# Side-chain replacements in an antibody Fv against a polymer-forming cytoskeletal protein

The target is a polymer-forming cytoskeletal protein from Acetobacteraceae: MGGPLPASAAPQRPQAPQEAERRTLVVGKGISLQGTVSDAERLVVEGTVESQMIHAHELNISGTGVFKGEVEVENAEVAGVFDGTITARGNLVIRATGRVLGVARCRRLQVEDGGQLSGRMEMLTDNNPPRMGVPAFPSAEPAEV

Starting Fv, with VH and VL each numbered sequentially: VH: QVQLQESGPGLVKPSETLSLTCTVSGFLVKSYNWHWVRQAPGKGLEWLGVITNKGRTTYNTPFTSRLTISVDTSKNQFSLKLSSVTAADTAVYYCARSLTGFFDHWGQGTLVTVSS VL: EIVLTQSPDFQSVTPKEKVTITCRASQSVDASLHWYQQKPDQSPKLLIKHAVVLESGIPSRFSGSGSGTDFTLTINSLEAEDAATYYCQQSYSSTLTFGQGTKLEIK

In silico complex, binder last:
């Protein structure tokens, strides 16, 4: 469990209550998860995740992490491998070791020197929301219907 | 490692029901979408239908009145029943897995001949 | 129903040549178009997903391009083992469809 102890919080800065209240799932190195996750606000992938669709607020794929499938988040950081469709309604950050394969949709993109995006990129705007209508397969949940 | 294996009778009489089972190993059947695809001799691939991880089915339009796809989670299997078969239903039948719309795992295929 | 029309139906090719196969959709499928190779008496094998993404373990001589309605599979420097039938498949619609197939033979 990687949650910080109270002593790790900086005593001089305002502490955002979101970290203390965030529902976080960490898929640790060497662990393989096949399925889905509900009600997680932050997902940290150090092992392997295969999921048809995960909704969260933040996704962090560490250098050892692999995610295959579809995810919809506000912000994502990829230092490992993402293979599938990722929608980041705010920021998508591809770190120097990160690889995003497939389809990426985001409002703001940052790719560090060495990071890779292979496939299709779509920039989100107020006039280009995530596709409504549910495809036959549960690759996208109908949150906006 | 996911492995898919079709099983069932190789010969079915006209007007009867073709019944096949796909046995899944390596993953739980409830975690993915499961498809049947067939290929008549010398012809192309034809998608028959899907059962999703939540149990919903969608069938290709010509088969909506004859096709049933079902899942048995206790045996980690899913199945095909195609009623009222004719010689046109003679084909190799494949089971296949998808997560986000493409088929990354396929069974070996099994030939079903519809003949009197 | 979204109809996928491949071209050509058949092509006889010489090793080391560049081969292109097209797939045209009757309506936009965005990037939800995938390519498969099928050798005689074998199951189909995924080559390209999401129109342009090479599946792990597939040789780099294979590539995909296109979006919307027009898609291309390219084999740079064809090898004898690439003799097979190739299919496109869309997953945009609730009803999945395959193209009719393109058979490649070696001269």
């Amino acid at each position: 469990m990687g949650g910080p102890l109270p002593a790790s919080a900086a005593p001089q800065r305002p502490q955002a209550p979101q970290e203390a209240e965030r529902r976080t799932l960490v898929v640790g190195k060497g662990i393989s998860l096949q399925g889905t996750v509900s009600d997680a606000e932050r997902l940290v992938v150090e092992g392997t995740v295969e999921s048809q669709m995960i909704h969260a607020h933040e996704l962090n794929i560490s250098g050892t992490g692999v995610f295959k499938g579809e995810v919809e988040v506000e912000n994502a950081e990829v230092a490992g491998v993402f293979d599938g469709t990722i929608t980041a309604r705010g920021n998508l950050v591809i770190r120097a070791t990160g690889r995003v394969l497939g389809v990426a949709r985001c409002r703001r993109l940052q790719v560090e020197d060495g990071g890779q995006l292979s496939g299709r990129m779509e920039m989100l705007t107020d006039n280009n929301p995530p596709r409504m209508g549910v495809p036959a397969f549960p690759s996208a949940e109908p949150a906006e219907v | 490692q996911v492995q898919l294996q079709e099983s069932g009778p190789g010969l079915v009489k006209p007007s009867e029901t073709l019944s096949l089972t796909c046995t899944v190993s390596g993953f739980l059947v409830k975690s993915y979408n499961w498809h049947w695809v067939r290929q008549a001799p010398g012809k192309g691939l034809e998608w028959l239908g899907v059962i999703t991880n939540k149990g919903r089915t969608t069938y290709n339009t010509p088969f909506t009145s004859r096709l049933t796809i079902s899942v048995d989670t206790s045996k980690n299997q899913f199945s095909l029943k195609l009623s009222s078969v004719t010689a046109a239903d003679t084909a190799v039948y494949y089971c296949a897995r998808s997560l986000t719309g493409f088929f990354d795992h396929w069974g070996q295929g099994t030939l079903v001949t519809v003949s009197s | 129903e979204i109809v996928l029309t491949q071209s050509p139906d058949f092509q006889s090719v010489t090793p080391k040549e560049k081969v292109t196969i097209t797939c045209r959709a009757s309506q936009s499928v965005d990037a939800s178009l995938h390519w498969y190779q099928q050798k005689p008496d074998q199951s189909p094998k995924l080559l390209i997903k999401h129109a342009v993404v090479l599946e792990s373990g597939i040789p780099s001589r294979f590539s995909g391009s296109g979006s919307g309605t027009d898609f291309t599979l390219t084999i740079n420097s064809l090898e004898a083992e690439d003799a097979a039938t190739y299919y496109c498949q869309q997953s945009y619609s609730s009803t999945l469809t395959f193209g009719q197939g393109t058979k490649l033979e070696i001269k």

All structures and binding effects here are computed predictions, not measurements.

## VH p.Thr52Phe

VH Thr52, in CDR-H2, grazes target Pro138. The short version for p.Thr52Phe: likely worse binding. No reliable pose emerges, though a phenyl ring may be too bulky here. The starting Fv remains the template, the best design so far, on which the next candidate is built.

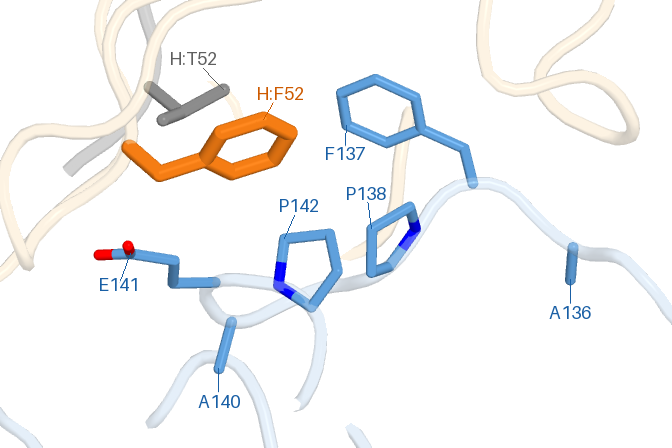
VH p.Thr52Phe, with the old side chain gray, the new one orange and target residues, including Phe137 and Pro138, blue. Here and below, any dashes link polar atoms that lie close in one sampled model; only those that persist from model to model count as bonds in the text.

## VL p.Asp30Ala

VL Asp30, in CDR-L1, forms a salt bridge with target Arg131. After p.Asp30Ala, predicted affinity is lower. The new contacts are uncertain, but alanine cannot pair with arginine, which probably explains the loss.

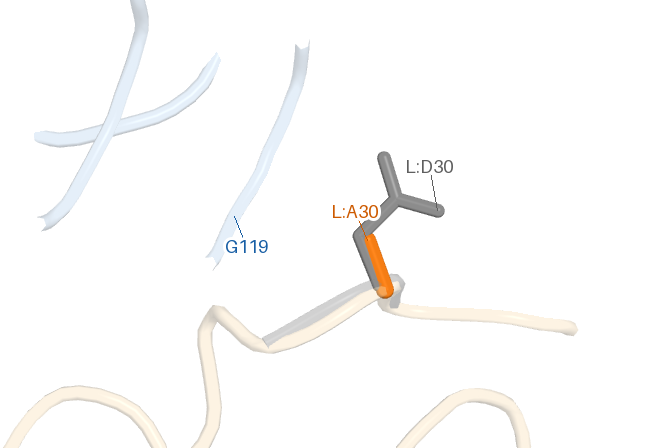
VL p.Asp30Ala near target Gly119, with the old binder overlaid on the new pose.

## VL p.Leu96Ile

VL Leu96, in CDR-L3, rests against target Phe137. Under p.Leu96Ile, modelled affinity goes down. The candidate cannot be placed reliably. Since isoleucine keeps the size and hydrophobicity, its earlier branch point may be what fits poorly.

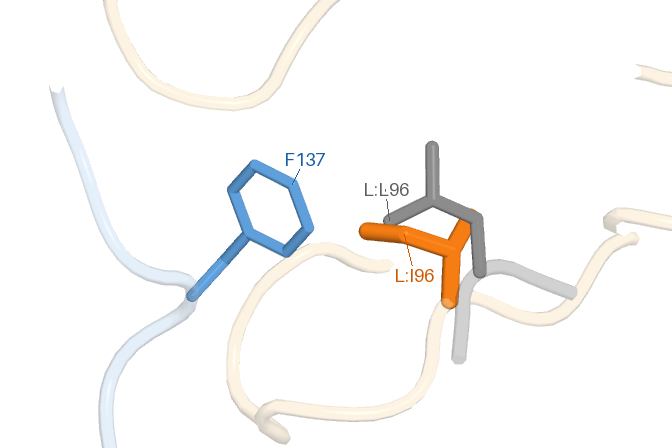
VL p.Leu96Ile with target Phe137.

## VH p.Leu99Asn

VH Leu99, in CDR-H3, nestles against target Ser51, Gln52, Lys68 and Gly69. In the p.Leu99Asn variant, interaction is expected to be disfavoured. The pose is unresolved, but a polar amide plausibly covers this patch less well. Even polar residues offer carbon surfaces for leucine to lie on.

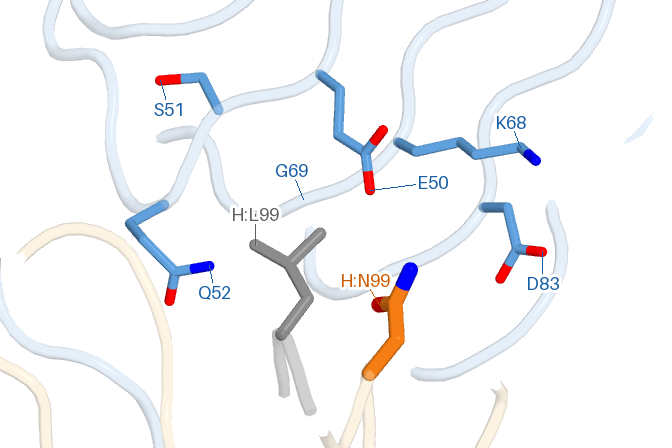
VH p.Leu99Asn among target Ser51, Gln52, Lys68 and Gly69.

## VH p.Ser31Gly / VL p.His50Thr

VH Ser31, in CDR-H1, brushes target Gln34 and Gln52, while VL His50, in CDR-L2, lies against target Gly102. The short version for this pair: likely worse binding. There is no dependable pose. Glycine may loosen its loop, or threonine may reach less far than histidine, but the effects cannot be separated.

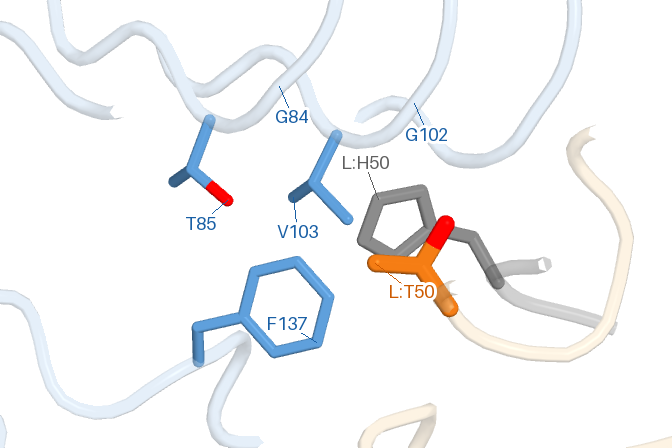
VL p.His50Thr with target Gly84, Thr85 and Gly102.

## VH p.Gly26His / VL p.Tyr92Trp

VH Gly26, in CDR-H1, skims target Gln34, and VL Tyr92, in CDR-L3, leans on target Arg131. After both replacements, predicted affinity is about the same, so the template stays.

VH His26 still only skims target Gln34, and VL Trp92 trades its contact for light ones with target Arg120 and Phe137. VH Tyr32 gains packing against target Glu50. Small gains and losses may cancel.

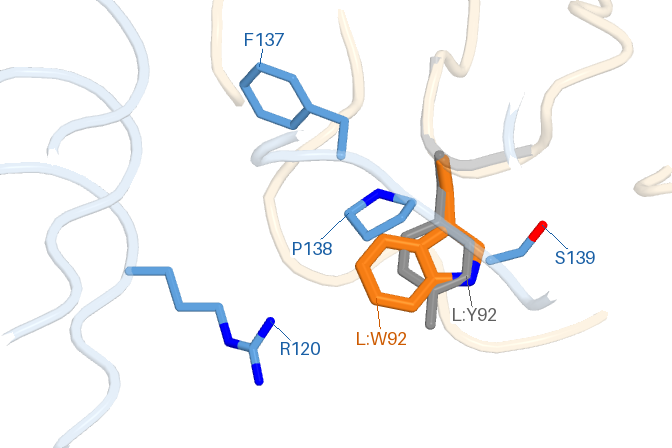
VL p.Tyr92Trp near target Arg120 and Phe137, with the old binder overlaid on the new pose.

## VH p.Leu99Lys

The template's VH Leu99 covers target Ser51, Gln52, Lys68 and Gly69. Under p.Leu99Lys, computed affinity goes down sharply. No trustworthy pose results. Like asparagine, lysine makes a nonpolar contact more polar, and repulsion from target Lys68 could add to the cost.

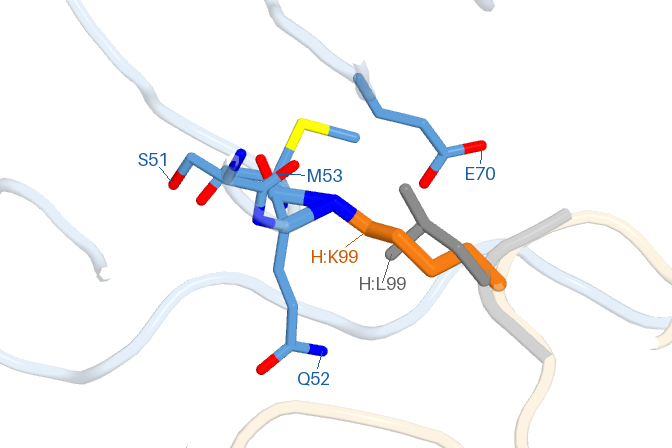
VH p.Leu99Lys near target Ser51, Gln52 and Glu70, with the old binder overlaid on the new pose.

## VH p.Ser98Thr / VL p.Val53Gln

VH Ser98, in CDR-H3, just reaches target Gln52, and VL Val53, in CDR-L2, sits against target Leu101 and Gly102. In this double variant, interaction is predicted to be disfavoured. Its geometry is uncertain. Glutamine may suit the target leucine less well than valine does, but this candidate isolates neither replacement.

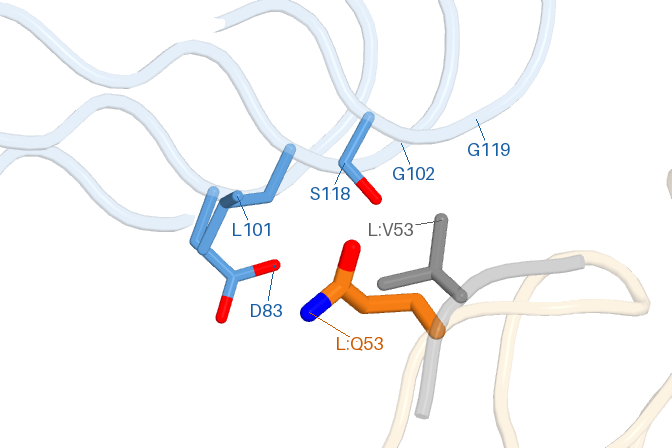
VL p.Val53Gln with target Leu101 and Gly102.

## VL p.Lys49Trp

VL Lys49, a framework residue, makes a salt bridge with target Asp83. The short version for p.Lys49Trp: likely worse binding. New contacts cannot be assigned with confidence, but losing the charge pair is a plausible cause.

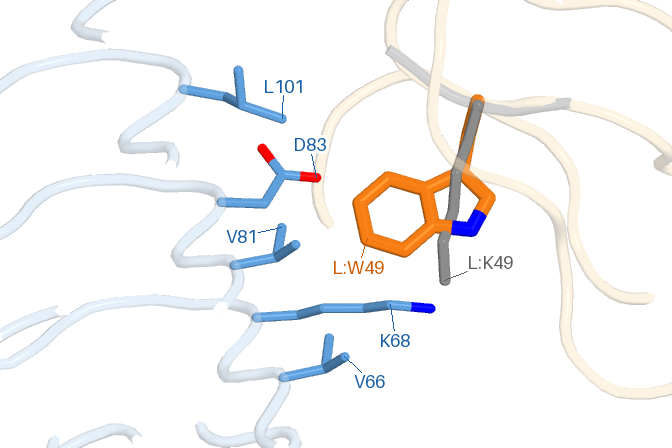
VL p.Lys49Trp near target Lys68, Asp83 and Leu101, with the old binder overlaid on the new pose.

## VL p.Asp30Trp

VL Asp30 still pairs with target Arg131. After p.Asp30Trp, expected affinity is lower. The pose is unsettled, but small and large neutral residues both lose here, suggesting that charge matters more than size.

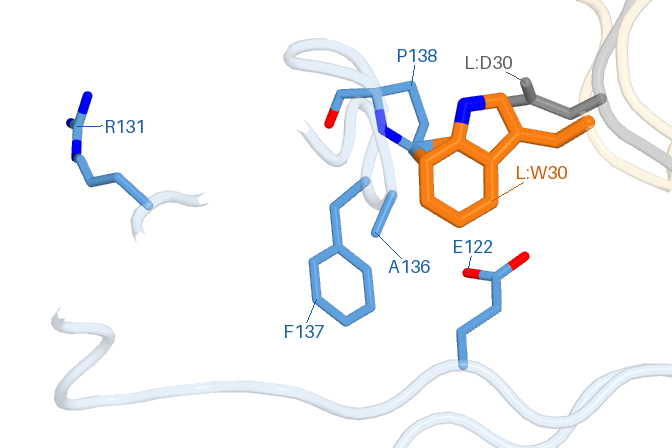
VL p.Asp30Trp with target Glu122, Arg131 and Phe137.

## VH p.Ser31Asn / VH p.Thr100Pro

VH Ser31 lightly contacts target Gln34 and Gln52, and VH Thr100, in CDR-H3, rests on target Gly69. Under these replacements, predicted affinity goes up, and this candidate becomes the template.

The pose shifts, with VH Asn31 against target Gly35 and VH Pro100 against target Glu70. VH Tyr32 moves its hydrogen bond to the backbone of target Glu50 and meets target Gln52, while VH Arg97 approaches the like-charged target Lys68. Proline may stiffen the loop and asparagine may add reach, but neither can take the credit alone.

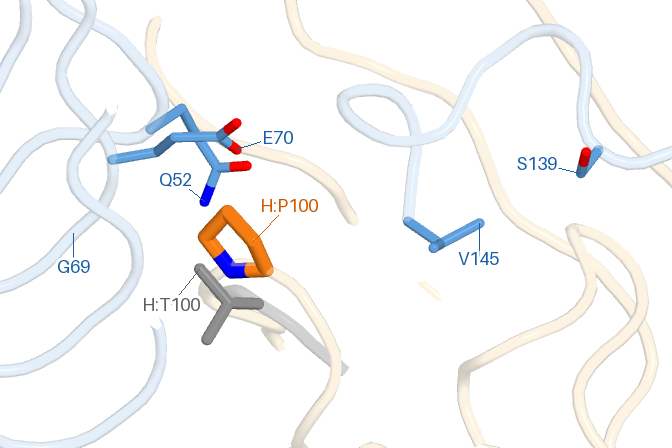
VH p.Thr100Pro with target Gln52, Gly69 and Glu70.

## VH p.Phe102Arg

VH Phe102, in CDR-H3, has no consistent target contact. In the p.Phe102Arg variant, interaction is predicted to be favoured, and the replacement joins the template.

VH Arg102 forms a salt bridge with target Asp83, the likely source of the gain. The pose shifts again: VL His50 hydrogen-bonds to that aspartate, VH Asn53 meets target Gln52, and VH Leu99 settles on target Gly69. Target Gln52 loses hydrogen bonds to VH Asn33 and the VH Ser98 backbone, and VH Arg97 moves away from target Lys68.

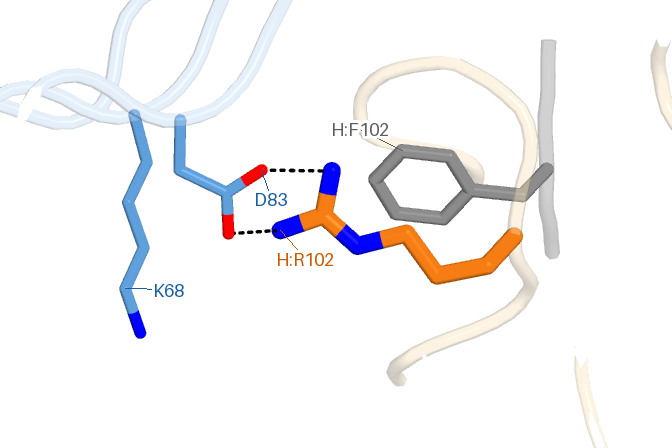
VH p.Phe102Arg with target Lys68 and Asp83.

## VL p.Lys49Asp

VL Lys49 presses against target Asp83 in a salt bridge, though it also lies near target Lys68. The short version for p.Lys49Asp: likely far worse binding. No convincing pose is found. Tryptophan removes the positive charge, whereas aspartate reverses it and probably repels target Asp83, outweighing any attraction to target Lys68.

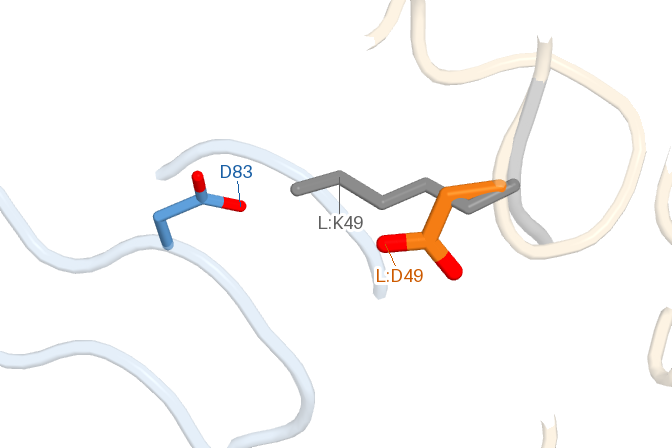
VL p.Lys49Asp near target Asp83, with the old binder overlaid on the new pose.

## VH p.Ser98Thr

VH Ser98 makes only glancing contact with target Gln52. After p.Ser98Thr alone, predicted affinity is much higher, and this becomes the template.

VH Thr98 merely brushes target Gln52 and Val145, which hardly explains so large a gain. Elsewhere, VH Asp104 gains a salt bridge with target Lys68, although VH Arg97 and VH Arg102 also come near that lysine. The branched threonine may act by shaping CDR-H3. This casts suspicion on VL p.Val53Gln in the earlier pair, though the template has since changed.

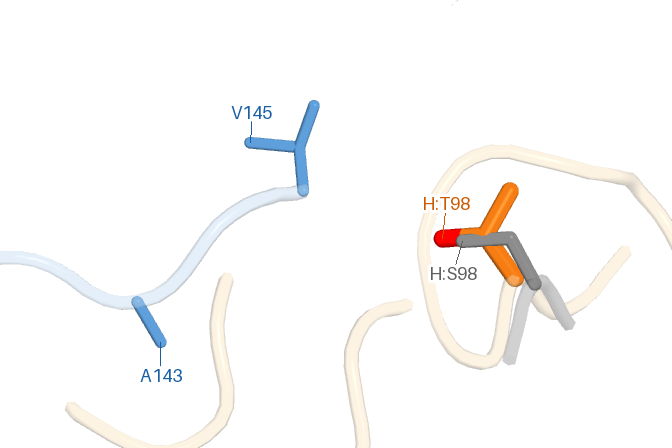
VH p.Ser98Thr with target Ala143 and Val145.

## VH p.Thr58Asn

VH Thr58, in CDR-H2, makes no lasting contact with the target. Under p.Thr58Asn, modelled affinity holds roughly steady, and the template is unchanged. VH Asn58 finds no partner either, which probably explains the tolerance. VH Pro100 picks up contact with target Glu70, without evident benefit.

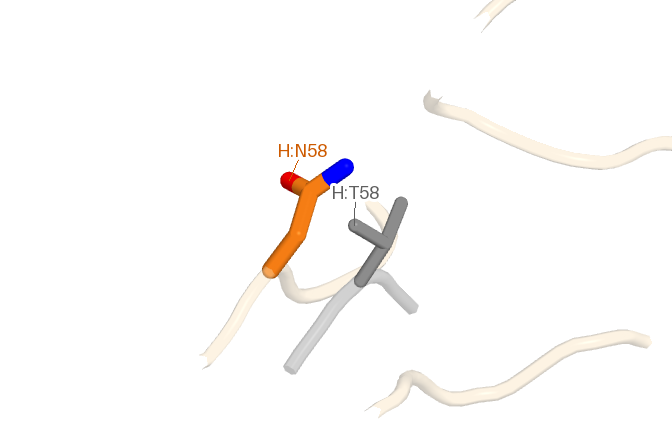
VH p.Thr58Asn, with no target residue close enough to draw.

## VH p.Pro100Leu

In the current template, VH Pro100 fits against target Gly69 and Gly84. In the p.Pro100Leu variant, interaction is expected to be strongly disfavoured, so proline stays. The new arrangement is unclear, but leucine may both relax the loop and crowd a close approach to the target backbone.

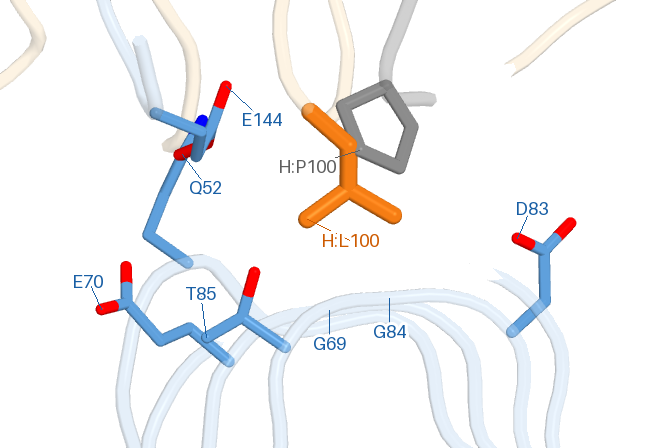
VH p.Pro100Leu with target Gly69, Glu70 and Gly84.

## The design with VH p.Ser31Asn/p.Ser98Thr/p.Thr100Pro/p.Phe102Arg

The best candidate carries these four VH replacements and an unchanged VL. Its interface is modelled confidently, and it is predicted to bind far better than the starting Fv.

Its sequence: VH: QVQLQESGPGLVKPSETLSLTCTVSGFLVKNYNWHWVRQAPGKGLEWLGVITNKGRTTYNTPFTSRLTISVDTSKNQFSLKLSSVTAADTAVYYCARTLPGRFDHWGQGTLVTVSS VL: EIVLTQSPDFQSVTPKEKVTITCRASQSVDASLHWYQQKPDQSPKLLIKHAVVLESGIPSRFSGSGSGTDFTLTINSLEAEDAATYYCQQSYSSTLTFGQGTKLEIK

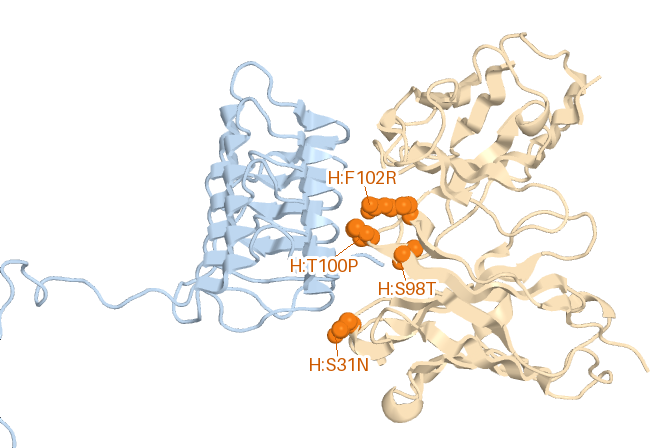
The whole final complex, with the target pale blue, the binder pale orange and side chains that differ from the start as orange spheres.

## What this target wants from a binder

The predictions favour complementary charges. Target Asp83 takes positive partners at VL Lys49 and VH Arg102, plus a hydrogen bond from VL His50. Target Glu50 pairs with VH Arg97, and target Lys68 with VH Asp104, although neither binder position is varied here. VL Asp30 is best kept acidic, its partner being target Arg131 at the start and target Arg120 in the final model.

They also favour a compact, probably well-ordered CDR-H3, with VH Thr98, nonpolar VH Leu99 over target Gln52, Lys68 and Gly69, and VH Pro100 against target Gly69 and Gly84. Nonpolar contacts continue with VL Val53 on target Leu101 and VL Leu96, now on target Val145. VH Asn31 meets target Gly35, but its separate contribution is unknown.

The models argue most strongly against lysine at VH 99, leucine at VH 100 and aspartate at VL 49. They also discourage neutral residues at VL 30 or VL 49, asparagine at VH 99, phenylalanine at VH 52 and even the conservative isoleucine at VL 96.